Nanobody design against the CPCC family cysteine-rich protein of Campylobacter rectus

Target sequence: MIRCPCCGYLTMKYINANDGFCVDICPVCFWQFDNISNSDPDRSRGPNSVSLNQAKENYKKMGAMEERFLHFVRPP

Starting nanobody, numbered sequentially along the chain: QVQLVESGGGLVQAGGSLRLSCAASGFTVSNAFMAWYRQAPGKEREWVAAISRGDGYTRYADSVKGRFTISRDNAKNTVYLQMNSLKPEDTAVYYCNVLVYTGGYLLDEYWGQGTQVTVSA

This is the structural model for those sequences.
Amino acid sequence: MIRCPCCGYLTMKYINANDGFCVDICPVCFWQFDNISNSDPDRSRGPNSVSLNQAKENYKKMGAMEERFLHFVRPP
Amino acid sequence: QVQLVESGGGLVQAGGSLRLSCAASGFTVSNAFMAWYRQAPGKEREWVAAISRGDGYTRYADSVKGRFTISRDNAKNTVYLQMNSLKPEDTAVYYCNVLVYTGGYLLDEYWGQGTQVTVSA
């Protein structure tokens, strides 16, 4: 288990390596694990619509990486 | 093709109950994040309840906690909203909503057409 790079909580249980993208979604902030965004945190190129740094800012402001996920997140 | 078809709406007296259904096709409900929203005339659409993929973690808007229950039936590929102790303020068109992977790594959003619920005093 690893920490979610967006919210920092220990929520990422598995990394699916079969296709090079992880479909693991953090239940706390809804960040989808993505090696590309981890290595380039100002760029939105993987499965997430916003960059990692934008997602962190969104989490601090509203409690999710994007507004459209706000009602599916759960507390840490 | 993803489709969501709501049913079960109608006219009911205050204090009564209704169960709404959202029949899904094109995806498996246990692999999706599903929610109910509602929209009363002249108001913005508001979130009511949500159920997460896998373990089925549920959340509710404060205005419906203790009265409404979201659930799913994987065999029928259907999500339900059981509405008890209905109030006139619950009068709205109720919409089913889904976030799901349909052929890639992006979560796509879909909406149903809505079902009318009218609660009379």

All structures and binding outcomes here are computational predictions, and none has been measured.

1. The first mutant combined nanobody edits F33Y in CDR1 with L99Y and Y105W in CDR3. F33 had rested against target I25, F30 and F72, L99 against target F69 and F72, and Y105 against target G46 and P47. It ranked better than the start and became the running best. Y33 kept the same partners, Y99 added target R68, and W105 lay against target F21 and P47 while its backbone hydrogen-bonded to Q32. The larger side chains probably covered more surface, offsetting a lost backbone bond from nanobody L107 to target R68.

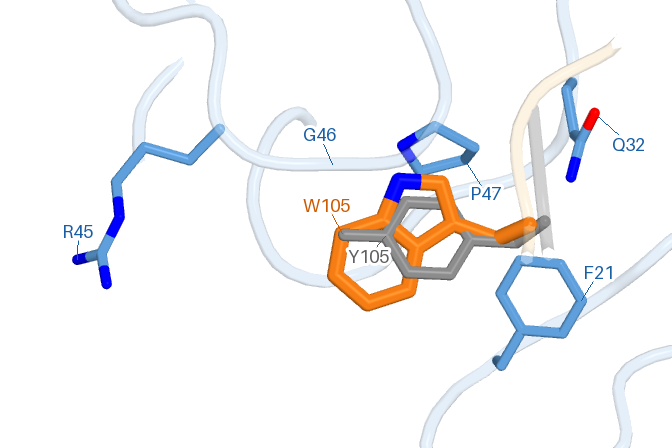
Y105W beside target F21, Q32, G46 and P47, with the old side chain gray, the new one orange and target residues blue. The close-ups each come from a single predicted structure, whose polar contacts are dashed; the discussion ignores those that don't recur across predictions.

2. Y33F and Y99F removed the hydroxyls from two rings, one contacting target I25, F30 and F72 and the other target R68, F69 and F72. The ranking was essentially unchanged, and the running best stayed. Both phenylalanines kept those contacts, suggesting that the rings mattered more than their hydroxyls.

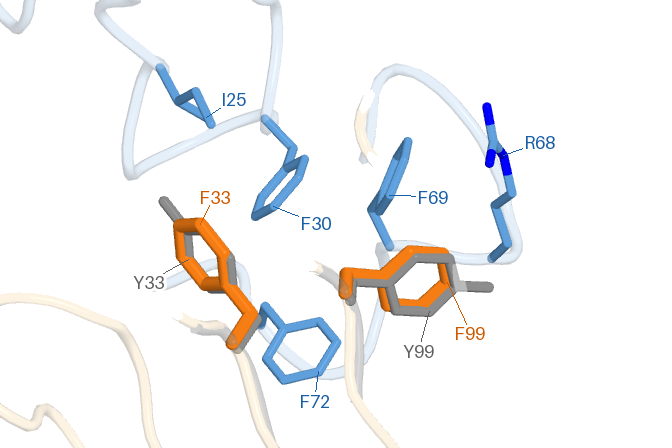
Y33F and Y99F with target I25, F30, R68, F69 and F72.

3. R59Y in CDR2 was paired with Y101E in CDR3. R59 had hydrogen-bonded to the target backbone at L70 and V73 and leaned on H71, while Y101 touched target I25 and Q32, bonding to the latter. The mutant was predicted to bind far worse and was dropped. No reliable pose emerged. Tyrosine may have been unable to reproduce arginine's bonds, and glutamate may have been a poor neighbour for hydrophobic I25.

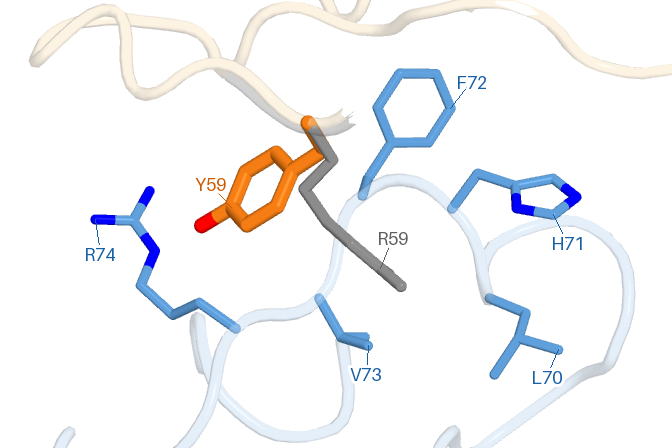
R59Y, overlaid on the earlier design's pose, with target L70 to R74.

4. Y99L and L107V shrank two CDR3 side chains. Y99 had contacted target R68, F69 and F72, and L107 target F30 and F69. The modelled interface deteriorated sharply, so neither edit was kept. L99 no longer reached R68, and V107 only grazed the target. Nanobody Y33 lost target I25, and hydrogen bonds from nanobody R53 and Y101 disappeared. Underfilling this aromatic patch probably loosened the surrounding loops.

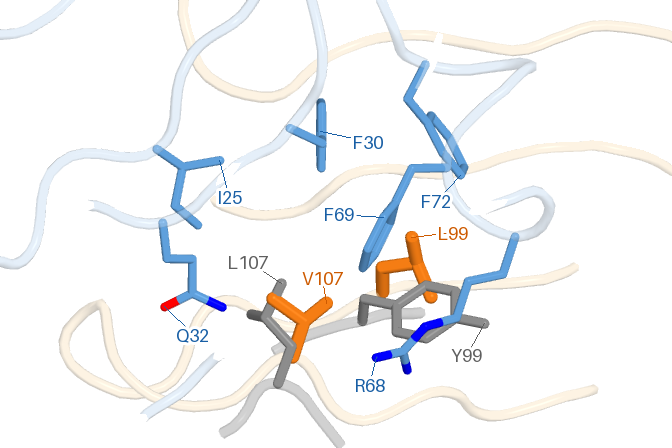
Y99L and L107V with target F30, R68, F69 and F72.

5. Y57G, R59G and Y99G removed three side chains. Y57 in CDR2 had lain along target R74, R59 had bonded to the target backbone, and Y99 had met target R68, F69 and F72. This mutant ranked far worse and was discarded. It could not be placed with confidence, plausibly because glycine supplied none of these interactions and made the loops more flexible.

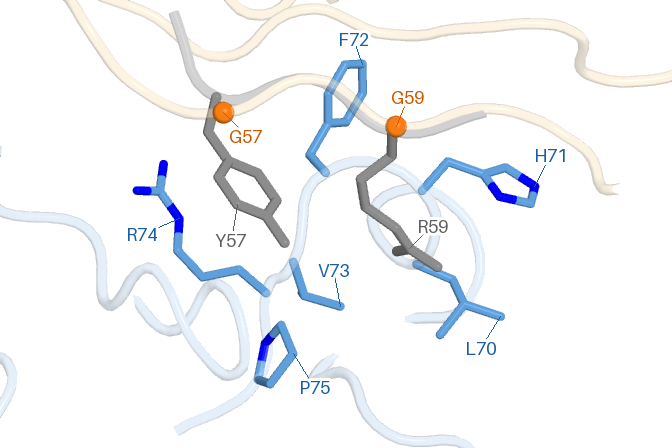
R59G and Y57G, overlaid on the earlier design's pose, with target L70 to P75.

6. R59Y was next combined with L107S, replacing the arginine bonded to target L70 and V73 and the leucine against target F30 and F69. The pair was expected to reduce affinity greatly and was not kept. The binding geometry was uncertain. A small polar serine likely suited the two phenylalanines poorly, although R59Y could also have been responsible.

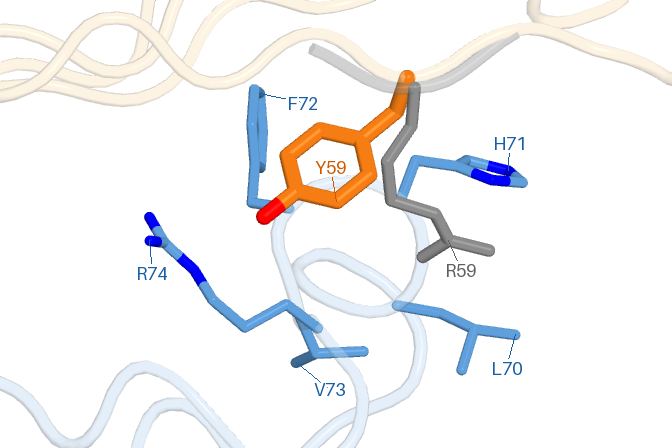
R59Y, overlaid on the earlier design's pose, near target L70, H71 and V73.

7. M34L, D55Q and W105M changed one residue in each CDR. M34 had only brushed target F72, D55 had formed a salt bridge with target R74, and W105 had contacted target F21, P47 and Q32. Binding was predicted to be weaker, leaving the running best in place. L34 remained marginal, Q55 found no lasting partner, and M105 touched target G46 and P47 without F21 or the Q32 bond. Losing the charge pair, the broad ring or both could explain the decline.

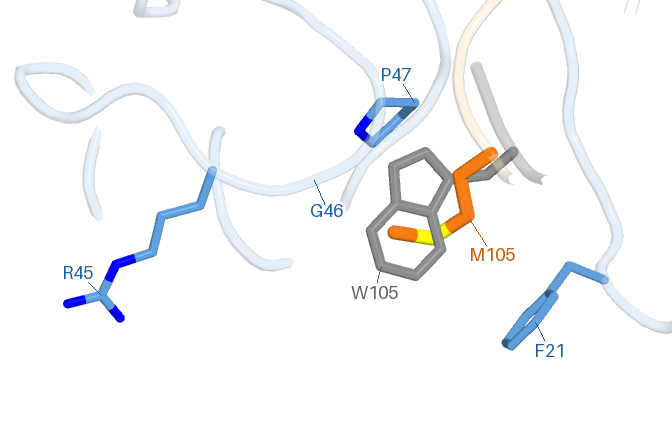
W105M with target F21, R45, G46 and P47.

8. R59N and Y99F altered the arginine bonded to the backbone of target L70 and V73 and the tyrosine against target R68, F69 and F72. The mutant was predicted to bind more tightly and became the running best. N59 bonded to the backbone of target H71 and V73, while F99 kept its partners. Nanobody A50 gained target H71 and nanobody R53 gained target I25, though W105 lost target F21. The shorter amide may have let CDR2 sit closer while preserving backbone bonding, but it was not tested alone.

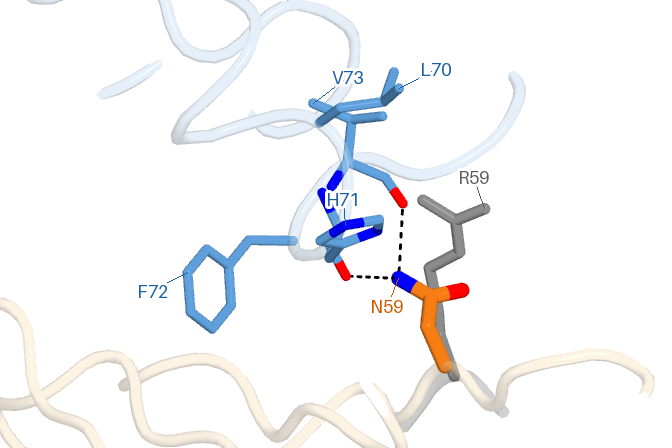
R59N with target L70, H71, F72 and V73.

9. F99Y and Y101H both lay in CDR3. F99 had touched target R68, F69 and F72, and Y101 had rested on target V23 and I25 while bonding to Q32. The modelled interface improved, making this the running best. Y99 retained F69 and F72, and H101 retained V23 and the Q32 bond. Nanobody W105 regained target F21, and target I25 now met nanobody L107 instead of R53 and residue 101. The smaller histidine perhaps let the loop settle without giving up its polar contact.

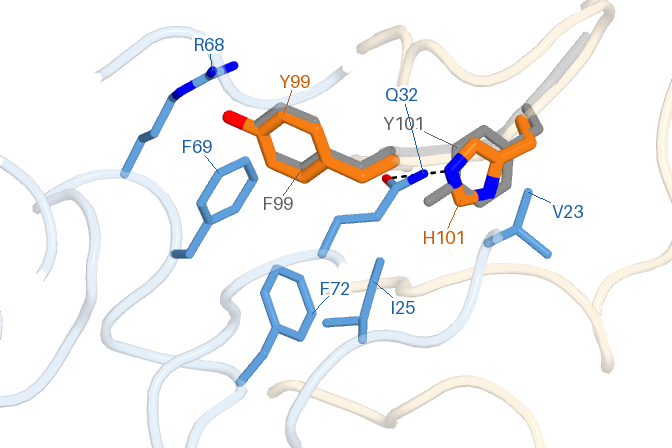
Y101H and F99Y with target V23, I25, Q32, F69 and F72.

10. A50V, Y57F and L106Y changed residues that touched target H71 and F72, R74, and P47, respectively. The mutant ranked about level with the running best and was not adopted. V50 kept only F72, while F57 and Y106 kept their partners. Nanobody H101 gained target I25, but nanobody S52 and N59 lost their bonds to the target backbone. The contacts did not explain why those losses cost so little.

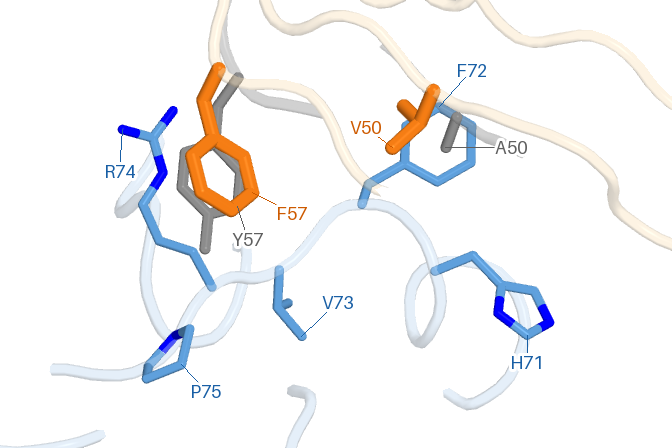
A50V and Y57F with target H71 to P75.

11. Y57R and N59L replaced the CDR2 ring against target R74 and the amide bonded to the backbone of target H71 and V73. Predicted binding was far worse, and the edits were dropped. The model gave no dependable arrangement. Arginine could have been repelled by R74, and a leucine side chain cannot form hydrogen bonds.

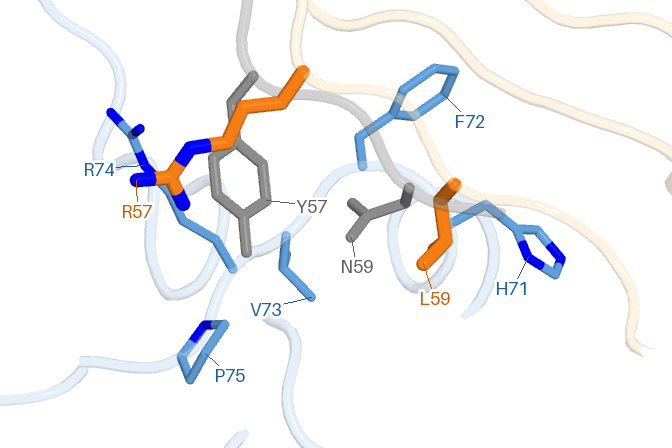
Y57R and N59L with target H71, V73 and R74.

12. R53E and D55V changed two charged CDR2 residues. R53 had bonded to the backbone of target V23, and D55 had paired with target R74. The mutant ranked worse and was set aside. Neither new residue engaged the target consistently. Nanobody Y57 gained target V73 and P75, and nanobody H101 gained target I25, but this apparently did not replace the polar links. Glutamate may also have been unwelcome near the target's acidic D24.

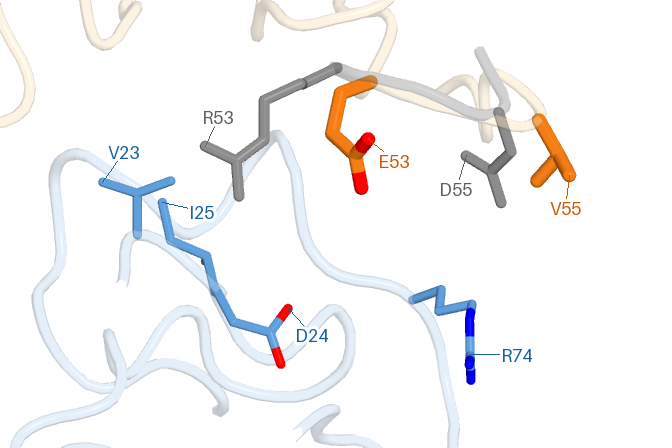
R53E and D55V with target V23, D24, I25 and R74.

13. N59L was combined with N97Y. N59 had bonded to the backbone of target H71 and V73, whereas N97, at the base of CDR3, had no persistent target contact. These edits were expected to reduce affinity substantially and were not retained. As with the other L59 mutant, the pose was unresolved. That cast suspicion on leucine, though a bulky Y97 might also have disturbed CDR3.

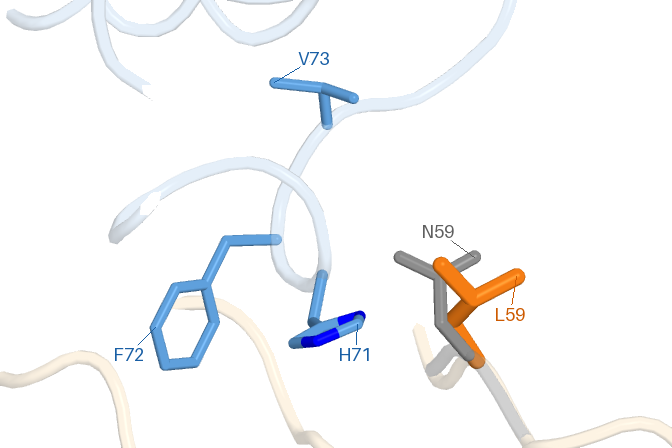
N59L, overlaid on the earlier design's pose, with target H71, F72 and V73.

14. R53L and H101A replaced the arginine bonded to the backbone of target V23 and the histidine that touched V23 and bonded to target Q32. The mutant was predicted to bind much more weakly, so the running best stood. Both positions disengaged, and nanobody L107 lost target F69. Neither nonpolar replacement could donate a side-chain hydrogen bond, which probably left this edge of the site unanchored.

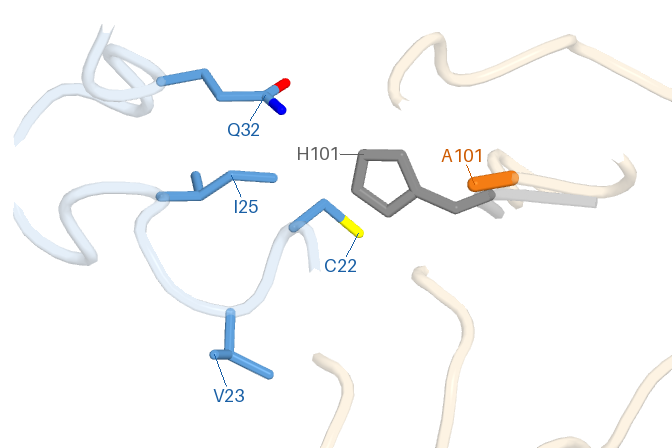
H101A with target C22, V23, I25 and Q32.

15. A50T and I51R enlarged adjacent CDR2 residues. A50 had sat against target H71 and F72, and I51 had scarcely reached F72. The modelled interface deteriorated, and the edits were discarded. T50 kept its contacts and bonded to the backbone of H71, while R51 made no stable contact. Nanobody S52 switched its bond from target F72 to R74, and N59 lost both backbone bonds. Arginine at a normally inward-facing position may have distorted CDR2, as the A50V mutant had lost the same bonds without a decline.

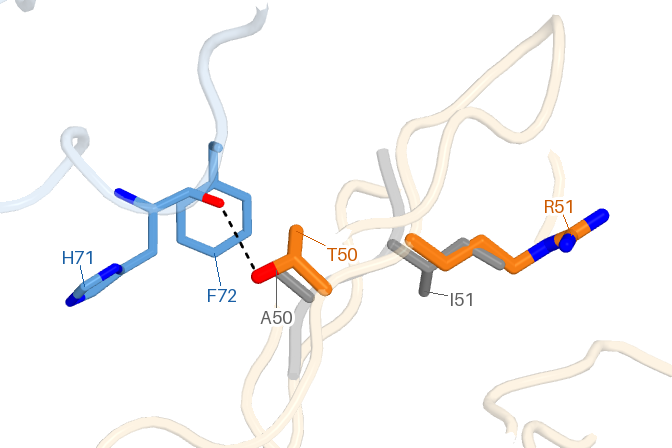
A50T and I51R with target H71 and F72.

16. Y99L and H101Y restored two starting residues. Y99 had lain against target F69 and F72, and H101 had contacted target V23 and Q32. The mutant ranked far worse and was not kept. L99 retained both partners and Y101 kept the Q32 bond but lost V23. Nanobody W105 lost target F21 and G46, and S52 lost its bond to target F72. Since Y101 had been tolerated alongside an aromatic residue 99, leucine was the likelier cause.

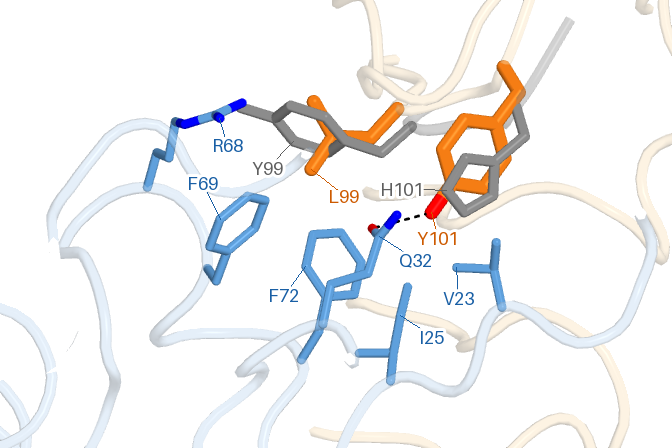
H101Y and Y99L with target V23, Q32, F69 and F72.

The best design overall was mutant 9, carrying F33Y, R59N, L99Y, Y101H and Y105W. It ranked far better than the start and had a confidently modelled interface.

Final sequence: QVQLVESGGGLVQAGGSLRLSCAASGFTVSNAYMAWYRQAPGKEREWVAAISRGDGYTNYADSVKGRFTISRDNAKNTVYLQMNSLKPEDTAVYYCNVYVHTGGWLLDEYWGQGTQVTVSA

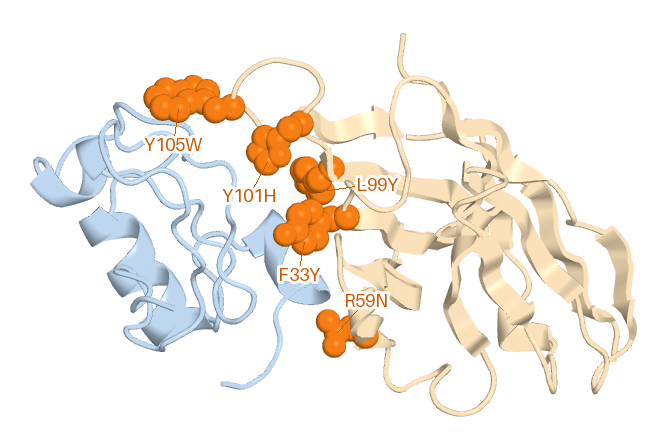
The final complex, with the target pale blue, the nanobody pale orange and side chains that differ from the start as orange spheres.

The predictions favored covering the target's hydrophobic patch of I25, F30, F69 and F72 with tyrosine or phenylalanine at nanobody positions 33 and 99 and leucine at 107. Tryptophan at 105 extended the interface over target F21, I36, G46 and P47. Around that core, they favored hydrogen-bonding side chains: asparagine at 59 for the backbone of target H71 and V73, histidine at 101 for target Q32, and arginine at 53 for the backbone of target V23. Target R74 was well served by aspartate at 55 and an aromatic ring at 57.

The predictions disfavored mutants with smaller side chains at nanobody 99 or 107, with tyrosine, leucine or glycine at 59, with glutamate or alanine at 101, with arginine at 51 or 57, or without R53 or D55. Every mutant carried several edits, so these preferences remain inferences from combinations.